Interface mutations in a nanobody designed against a DUF1573 protein

The starting design was a 125-residue nanobody modelled against a DUF1573 domain-containing protein from Odoribacteraceae, where it sat across several strands and their adjoining loops. All structures and effects on binding described here came from computer modelling, not from measurement. Residues are numbered sequentially along each chain rather than by an antibody scheme.

Target sequence, possibly one domain of the protein: MYKIILSLLCILGYSCTAPKPDLVLSTSIYDFGILETNHIYKGAVIIKNAGKGVLKIQAVDPDCSCTDVSVTKKELSAGDTCLLKFIYNTHLKSGKYENYICITANTDSLVHILQINSLVDL

Starting nanobody: QVQLQESGGGLVQAGGSLRLSCAASGRTDSISSYGWFRKAPGKEREFVAAILLRFDKTYYADSVKGRFAFSRDNAKNTVYLQMNSLKPEDTAVYYCVANTSKTYFTISRTGNDYWGQGTQVTVSS

Here is the predicted structure of the unmutated complex.
Amino acid sequence: MYKIILSLLCILGYSCTAPKPDLVLSTSIYDFGILETNHIYKGAVIIKNAGKGVLKIQAVDPDCSCTDVSVTKKELSAGDTCLLKFIYNTHLKSGKYENYICITANTDSLVHILQINSLVDL
Amino acid sequence: QVQLQESGGGLVQAGGSLRLSCAASGRTDSISSYGWFRKAPGKEREFVAAILLRFDKTYYADSVKGRFAFSRDNAKNTVYLQMNSLKPEDTAVYYCVANTSKTYFTISRTGNDYWGQGTQVTVSS
Repeated sequence: MYKIILSLLCILGYSCTAPKPDLVLSTSIYDFGILETNHIYKGAVIIKNAGKGVLKIQAVDPDCSCTDVSVTKKELSAGDTCLLKFIYNTHLKSGKYENYICITANTDSLVHILQINSLVDL
Repeated sequence: QVQLQESGGGLVQAGGSLRLSCAASGRTDSISSYGWFRKAPGKEREFVAAILLRFDKTYYADSVKGRFAFSRDNAKNTVYLQMNSLKPEDTAVYYCVANTSKTYFTISRTGNDYWGQGTQVTVSS
């Protein structure tokens, strides 16, 4: 009975397109503001799966060795969230900085970008 | 503002190789990413390969990993797709794409800023 019902739904022309994940960041820009040089600062943003498919986070990559980055979950069911966590080291920094974190996922957009701003040792 | 011109397509036997080129002109200093997509008859447009210039990082579709290699020549504003061990299922029109916005460091099926006209690749069995 269960197998027959599933087969009939497919025969009646229900869409067979796979549900798609949708990665949404709580912000695309994280601003640390004014920081001291030679210190370590922690930040986090929320990753949400706003889609209907399972979101798989494949990689998170910073553009600078000054940043360490991780996620609290690599797979998110529909509607779930996790944290993208980063540790920013201002060692030998002075001035205005724009740094980036690249998030790779099984989404229609291949990558997602978080921009991190700081003003160090003014 | 950016124009993209593909070349290097053609007819090749299965197991053969082709090298696609994509020459960028116009405001090329603003380009943040390049990519390759392909469209086969009866199929949706498919991601093939991409490079994010700030990260100097390349990405490949699973179907082409180990067979295709993305490269670039910054002096010529040109990117390349070296296609080795070609299969009949690689037959498609291949499109170069480029993006210029910081918020579009990505390559997407529908959201890319600039598209080339495409070059046909045909792999015979």

CDR2 supplied much of the interface. Its Phe55 lay against target Pro62, Asp63, Tyr100, Ile101, Cys102 and Ile113, flanked by salt bridges from binder Arg54 to target Asp63 and from binder Lys57 to target Asp61. Binder Leu52 covered target Cys102 and Val111, while binder Tyr59 rested on target Thr104 and Leu110. In CDR3, Lys102 engaged target Glu98 and Tyr100, Ile107 made a backbone hydrogen bond with target Leu110, and Arg109 paired with target Asp108. Framework Phe47 also touched target Leu110. Each candidate was compared with the baseline, the best design up to that point, and all mutations were in the binder.

The CDR3 pair T106S/R109Q was predicted to be advantageous. Thr106 had grazed target Ser109 and Val111, and the smaller serine just as lightly brushed target Asp108 and Ser109. Neutral Gln109 gave up the salt bridge to target Asp108 and found no lasting partner. Elsewhere, binder Tyr59 gained a hydrogen bond to target Thr104, while binder Arg54 lost one to the backbone of target Glu98. The Asp108 salt bridge thus appeared dispensable, although neither mutation could be credited individually. This candidate became the baseline.

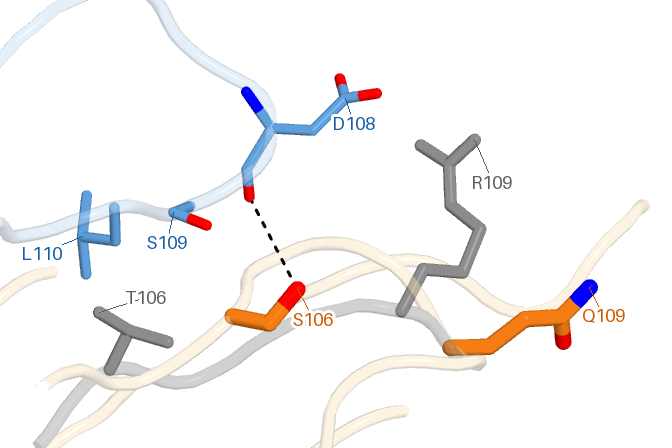
T106S/R109Q near target Asp108, Ser109 and Leu110, with the old binder laid onto the new pose, old side chains in gray, new ones in orange and target residues in blue. The close-ups each come from a single predicted structure, whose polar contacts are dashed; the text goes by what most predictions agree on, which may be fewer bonds.

T103S/F105Y, also in CDR3, was predicted to be severely damaging. Thr103 had lightly touched target Val111, His112 and Ile113, and Phe105 had shared a backbone hydrogen bond with target Leu110. The candidate could not be placed reliably on the target, so its contacts were unknown. One mutation removed a methyl group and the other added a hydroxyl, and this comparison could not say which mattered. The baseline was kept.

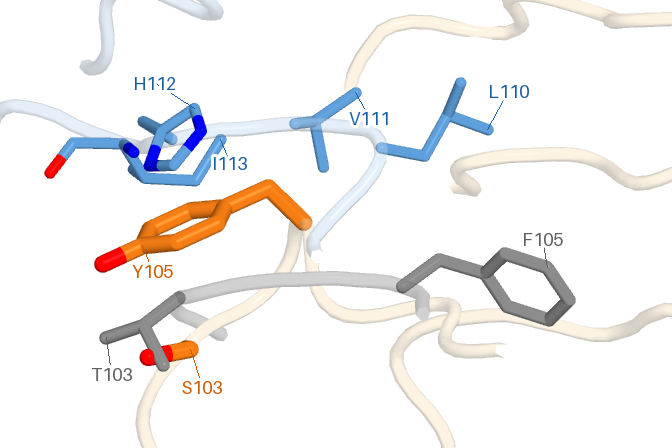
T103S/F105Y laid onto the earlier design's pose, beside target Leu110, Val111, His112 and Ile113.

For F55G in CDR2, the predicted effect was very damaging, and the mutation was discarded. The phenyl ring had spanned the patch from target Pro62 and Asp63 across Tyr100, Ile101 and Cys102 to Ile113. With glycine, no dependable pose emerged. Removing the side chain probably left this largely nonpolar surface uncovered, and may also have loosened the binder loop.

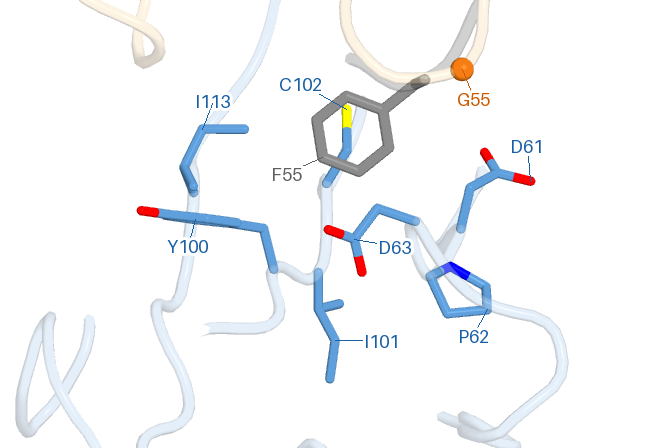
F55G laid onto the earlier design's pose, with target Pro62, Asp63, Tyr100, Ile101, Cys102 and Ile113.

A heavily damaging effect was predicted for Y59D, another CDR2 mutation. Tyr59 had hydrogen-bonded to target Thr104 while lying against that residue, Leu110 and Val111. The aspartate candidate had no convincing placement and was not retained. A short, charged side chain presumably could neither reach as far nor cover the aliphatic surface as the ring had.

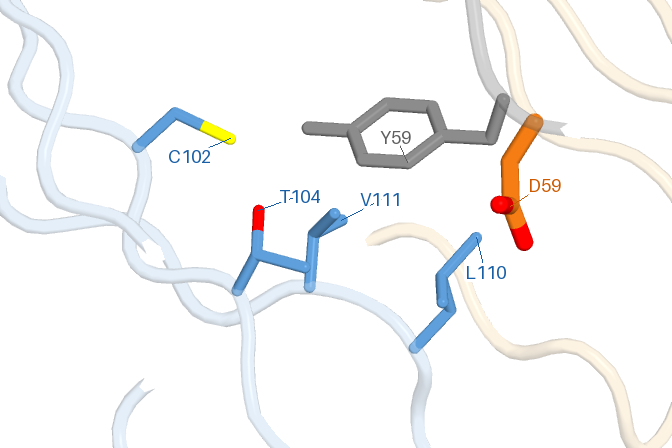
Y59D with target Cys102, Thr104, Leu110 and Val111.

L52G was predicted to be strongly damaging to binding and left the baseline unchanged. In that baseline, CDR2 Leu52 rested on target Val111, whereas the glycine version yielded no trustworthy complex. Modest as the contact looked, the leucine may have filled a hydrophobic gap between the proteins or supported the shape of CDR2.

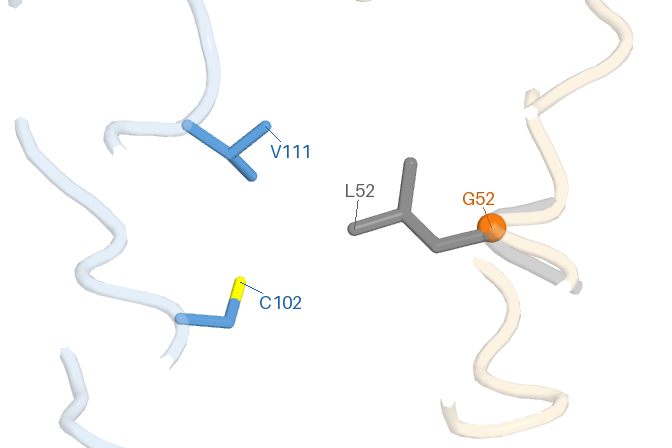
L52G laid onto the earlier design's pose, near target Cys102 and Val111.

The CDR3 mutation N112Y was predicted to be advantageous and was carried forward. Neither the asparagine nor the tyrosine made sustained contact with the target, and the only interface change noted was that binder Phe55 no longer lay against target Ile113. The contacts did not explain the gain, though an indirect effect on the conformation of CDR3 was possible.

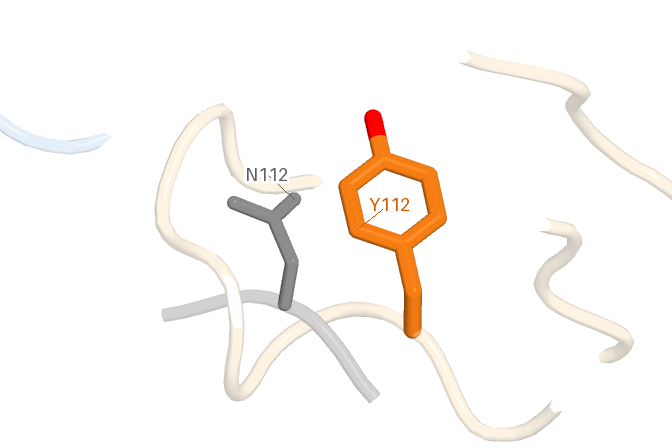
N112Y, with no target residue close enough to be drawn.

Combining a CDR2 and a CDR3 mutation, R54K/S101G was predicted to be highly damaging. Arg54 had formed a salt bridge with target Asp63 and lain against target Tyr100, while Ser101 had no stable target contact. The candidate's position on the target was uncertain, and it was dropped. Lysine keeps the positive charge but lacks the flat guanidinium group, which can serve both a carboxylate and an aromatic ring. Glycine, however, could equally have made CDR3 too flexible.

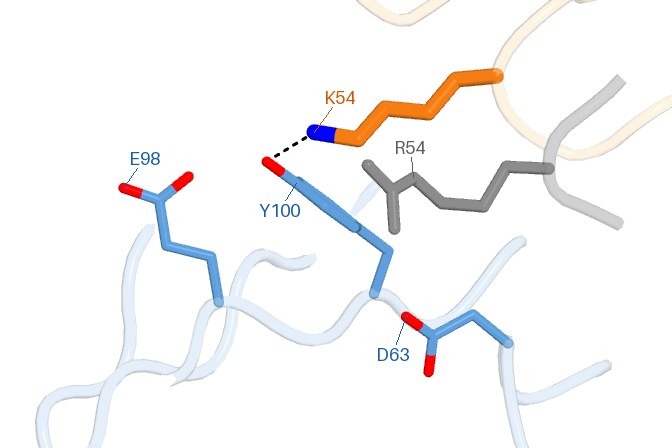
R54K with target Asp63, Glu98 and Tyr100.

Y104E/F105Y in CDR3 gave a change predicted to be advantageous. Tyr104 had only skimmed target Ile113, and the glutamate had no persistent contact. Phe105 had been resting on target Val111, whereas Tyr105 extended over target Leu110, Val111 and Ile113 and made a backbone hydrogen bond with Leu110. Binder Phe55 and Thr103 also settled against target Ile113. Fuller coverage of this hydrophobic stretch plausibly accounted for the gain, but the two mutations were not separated. The result also cast suspicion on T103S in the earlier pair containing F105Y, although the surrounding sequence had since changed. Both mutations entered the baseline.

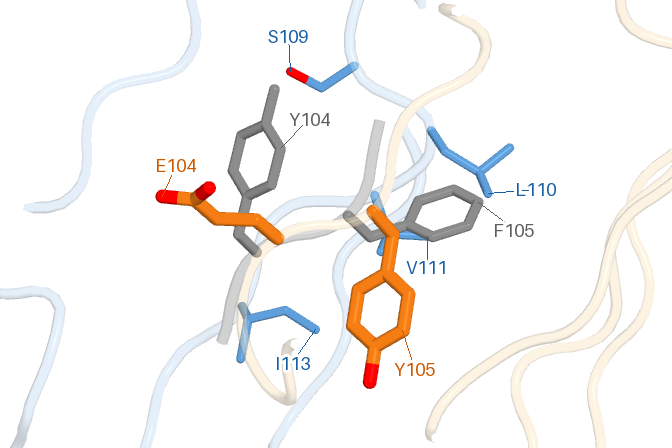
Y104E/F105Y with target Ser109, Leu110, Val111 and Ile113.

T103L was predicted to be damaging, though less so than the earlier losses. CDR3 Thr103 had been in contact with both target Tyr100 and Ile113, and leucine kept only Ile113. Binder Arg54 recovered its hydrogen bond to the backbone of target Glu98, which evidently did not compensate. The compact, beta-branched threonine seemed to fit here better than a longer, more hydrophobic side chain, and it was retained.

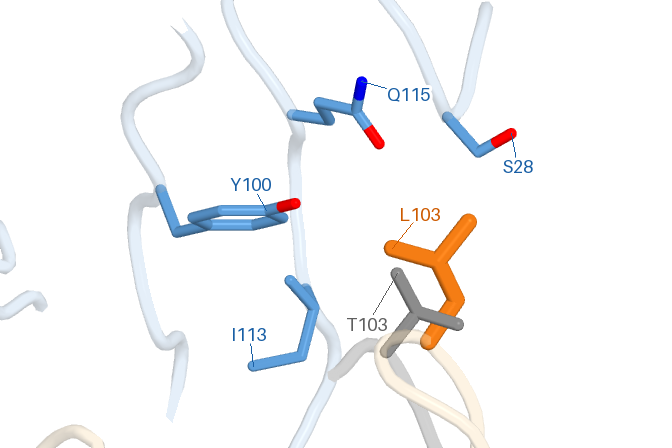
T103L with target Ser28, Tyr100, Ile113 and Gln115.

The predicted effect of Y59S/T103W was severely damaging. Tyr59 had contacted target Thr104, Leu110 and Val111, and Thr103 had contacted target Tyr100 and Ile113. No credible arrangement was found for the candidate, which was set aside. Serine, like aspartate before it, was probably too short to replace the tyrosine, and tryptophan may have crowded a space that suited threonine. Either could have been responsible.

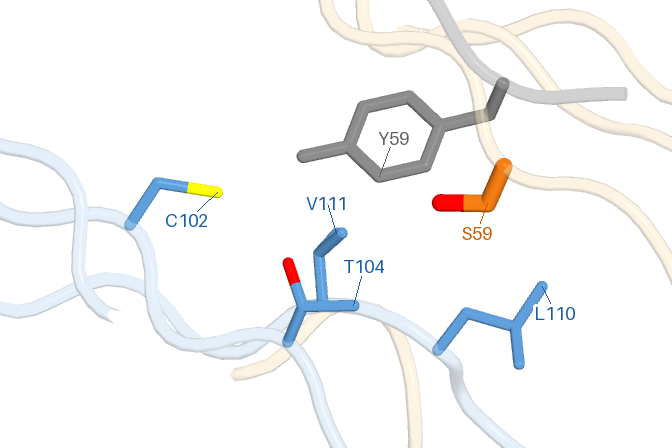
Y59S with target Cys102, Thr104, Leu110 and Val111.

R54Y/K102M was predicted to be very damaging and did not displace the baseline. Binder Arg54 and Lys102 had both lain against target Tyr100, with the arginine also forming its salt bridge to target Asp63. The candidate's binding mode was unresolved. Tyrosine could not preserve that ion pair, and together the mutations removed positive charge near the target's acidic Asp63 and Glu98, a likely but unisolated cause.

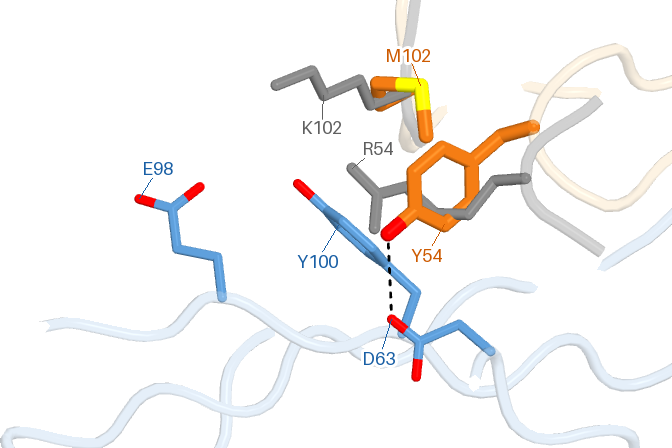
R54Y/K102M with target Asp63, Glu98 and Tyr100.

With F55L/I107T, the outcome was predicted to be strongly damaging. Phe55 had covered the patch around target Tyr100 and Cys102, and CDR3 Ile107 had leaned on target Leu110. The candidate lacked a reliable pose and was rejected. Both mutations reduced nonpolar surface at the interface, so either might have weakened the packing.

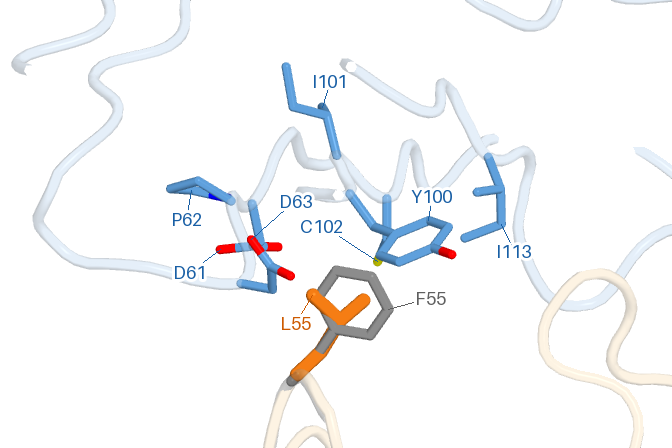
F55L laid onto the earlier design's pose, with target Pro62, Asp63, Tyr100, Ile101, Cys102 and Ile113.

The adjacent CDR3 mutations S101A/K102R were predicted to be highly damaging. Position 101 remained without a lasting target contact. Lys102 had rested on target Tyr100, but arginine merely grazed target Glu98, Tyr100 and Ile113. Binder Thr103 also lost its packing with target Ile113, as did binder Tyr105 with target Leu110. The bulkier arginine or the loss of the serine hydroxyl may have shifted the loop despite the conserved charge. Neither mutation was kept.

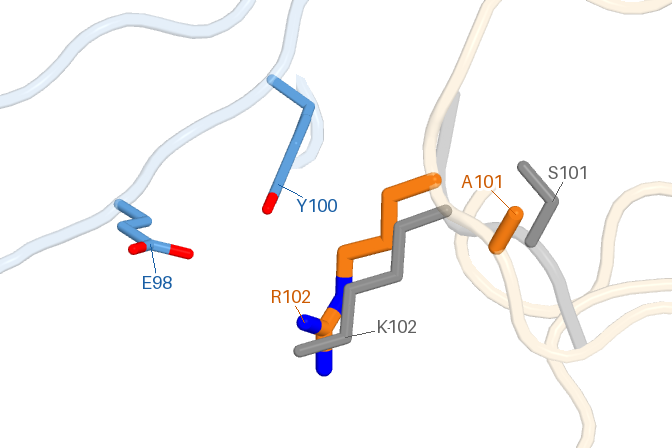
S101A/K102R with target Glu98 and Tyr100.

On its own, F55L was predicted to be severely damaging, so the baseline stood. In place of the ring's broad contact, from target Pro62 to Ile113, leucine gave no well-supported complex. Together with F55G, this suggested that the site needed the size and flat face of an aromatic ring, not simply a hydrophobic group. F55L alone was enough to account for the result with F55L/I107T, leaving the effect of I107T unknown.

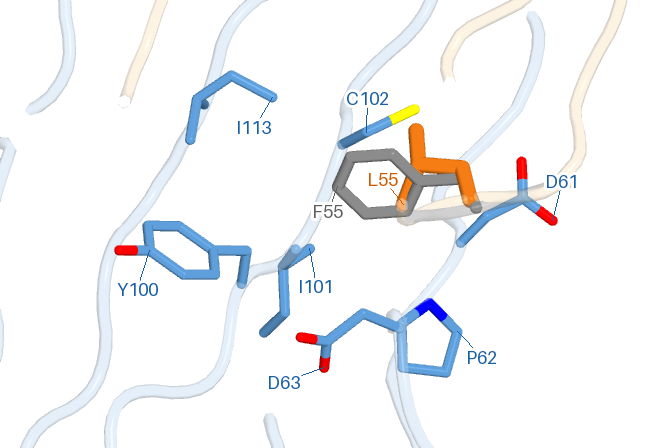
The single mutation F55L laid onto the earlier design's pose, near target Pro62, Asp63, Tyr100, Ile101, Cys102 and Ile113.

I107F in CDR3 was predicted to be advantageous and was adopted. Isoleucine had touched target Leu110 alone, while phenylalanine reached both Leu110 and Val111. Binder Tyr105 released target Leu110 but stayed on Val111 and Ile113. The larger ring appeared to cover this hydrophobic surface more effectively, and as a single mutation it could be credited with the gain.

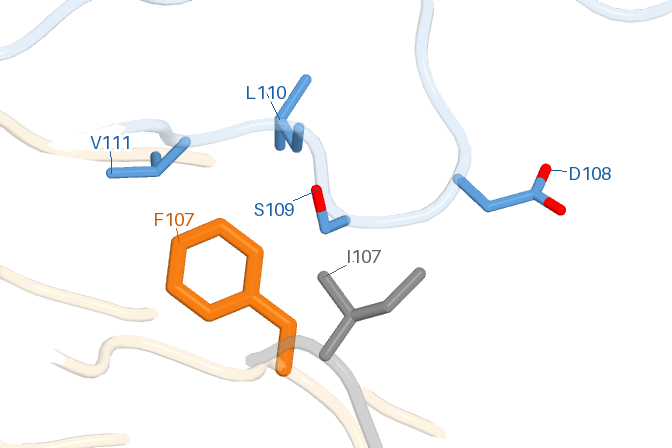
I107F with target Asp108, Ser109, Leu110 and Val111.

That candidate, carrying Y104E/F105Y/T106S/I107F/R109Q/N112Y, was the best overall. It was predicted to bind far better than the starting design, with a confidently modelled interface, and all its retained mutations lay in CDR3.

Final nanobody: QVQLQESGGGLVQAGGSLRLSCAASGRTDSISSYGWFRKAPGKEREFVAAILLRFDKTYYADSVKGRFAFSRDNAKNTVYLQMNSLKPEDTAVYYCVANTSKTEYSFSQTGYDYWGQGTQVTVSS

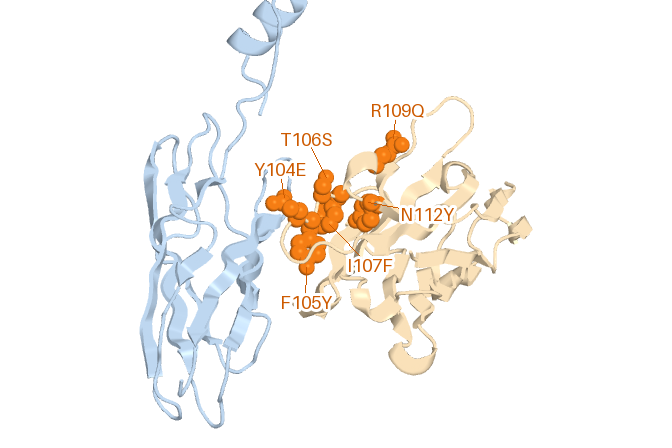
The whole final complex, with the target in pale blue, the binder in pale orange and side chains that differ from the start as orange spheres.

For this target, the predictions favored aromatic coverage of nonpolar surface, edged by positive charge. In CDR2, that meant phenylalanine at 55 over the target's Pro62, Tyr100 and Cys102 patch, leucine at 52 on target Val111, and tyrosine at 59 to cover target Leu110 and hydrogen-bond to target Thr104. Binder Arg54 and Lys57 met target Asp63 and Asp61, though Arg54 was changed only in pairs and Lys57 never. In CDR3, the favored arrangement placed Lys102 and a compact Thr103 against target Tyr100, with the rings of Tyr105 and Phe107 along target Leu110, Val111 and Ile113. The predictions argued against shrinking binder positions 52, 55 or 59, enlarging 103, or assuming that lysine and arginine were interchangeable, and they did not require a salt bridge to target Asp108.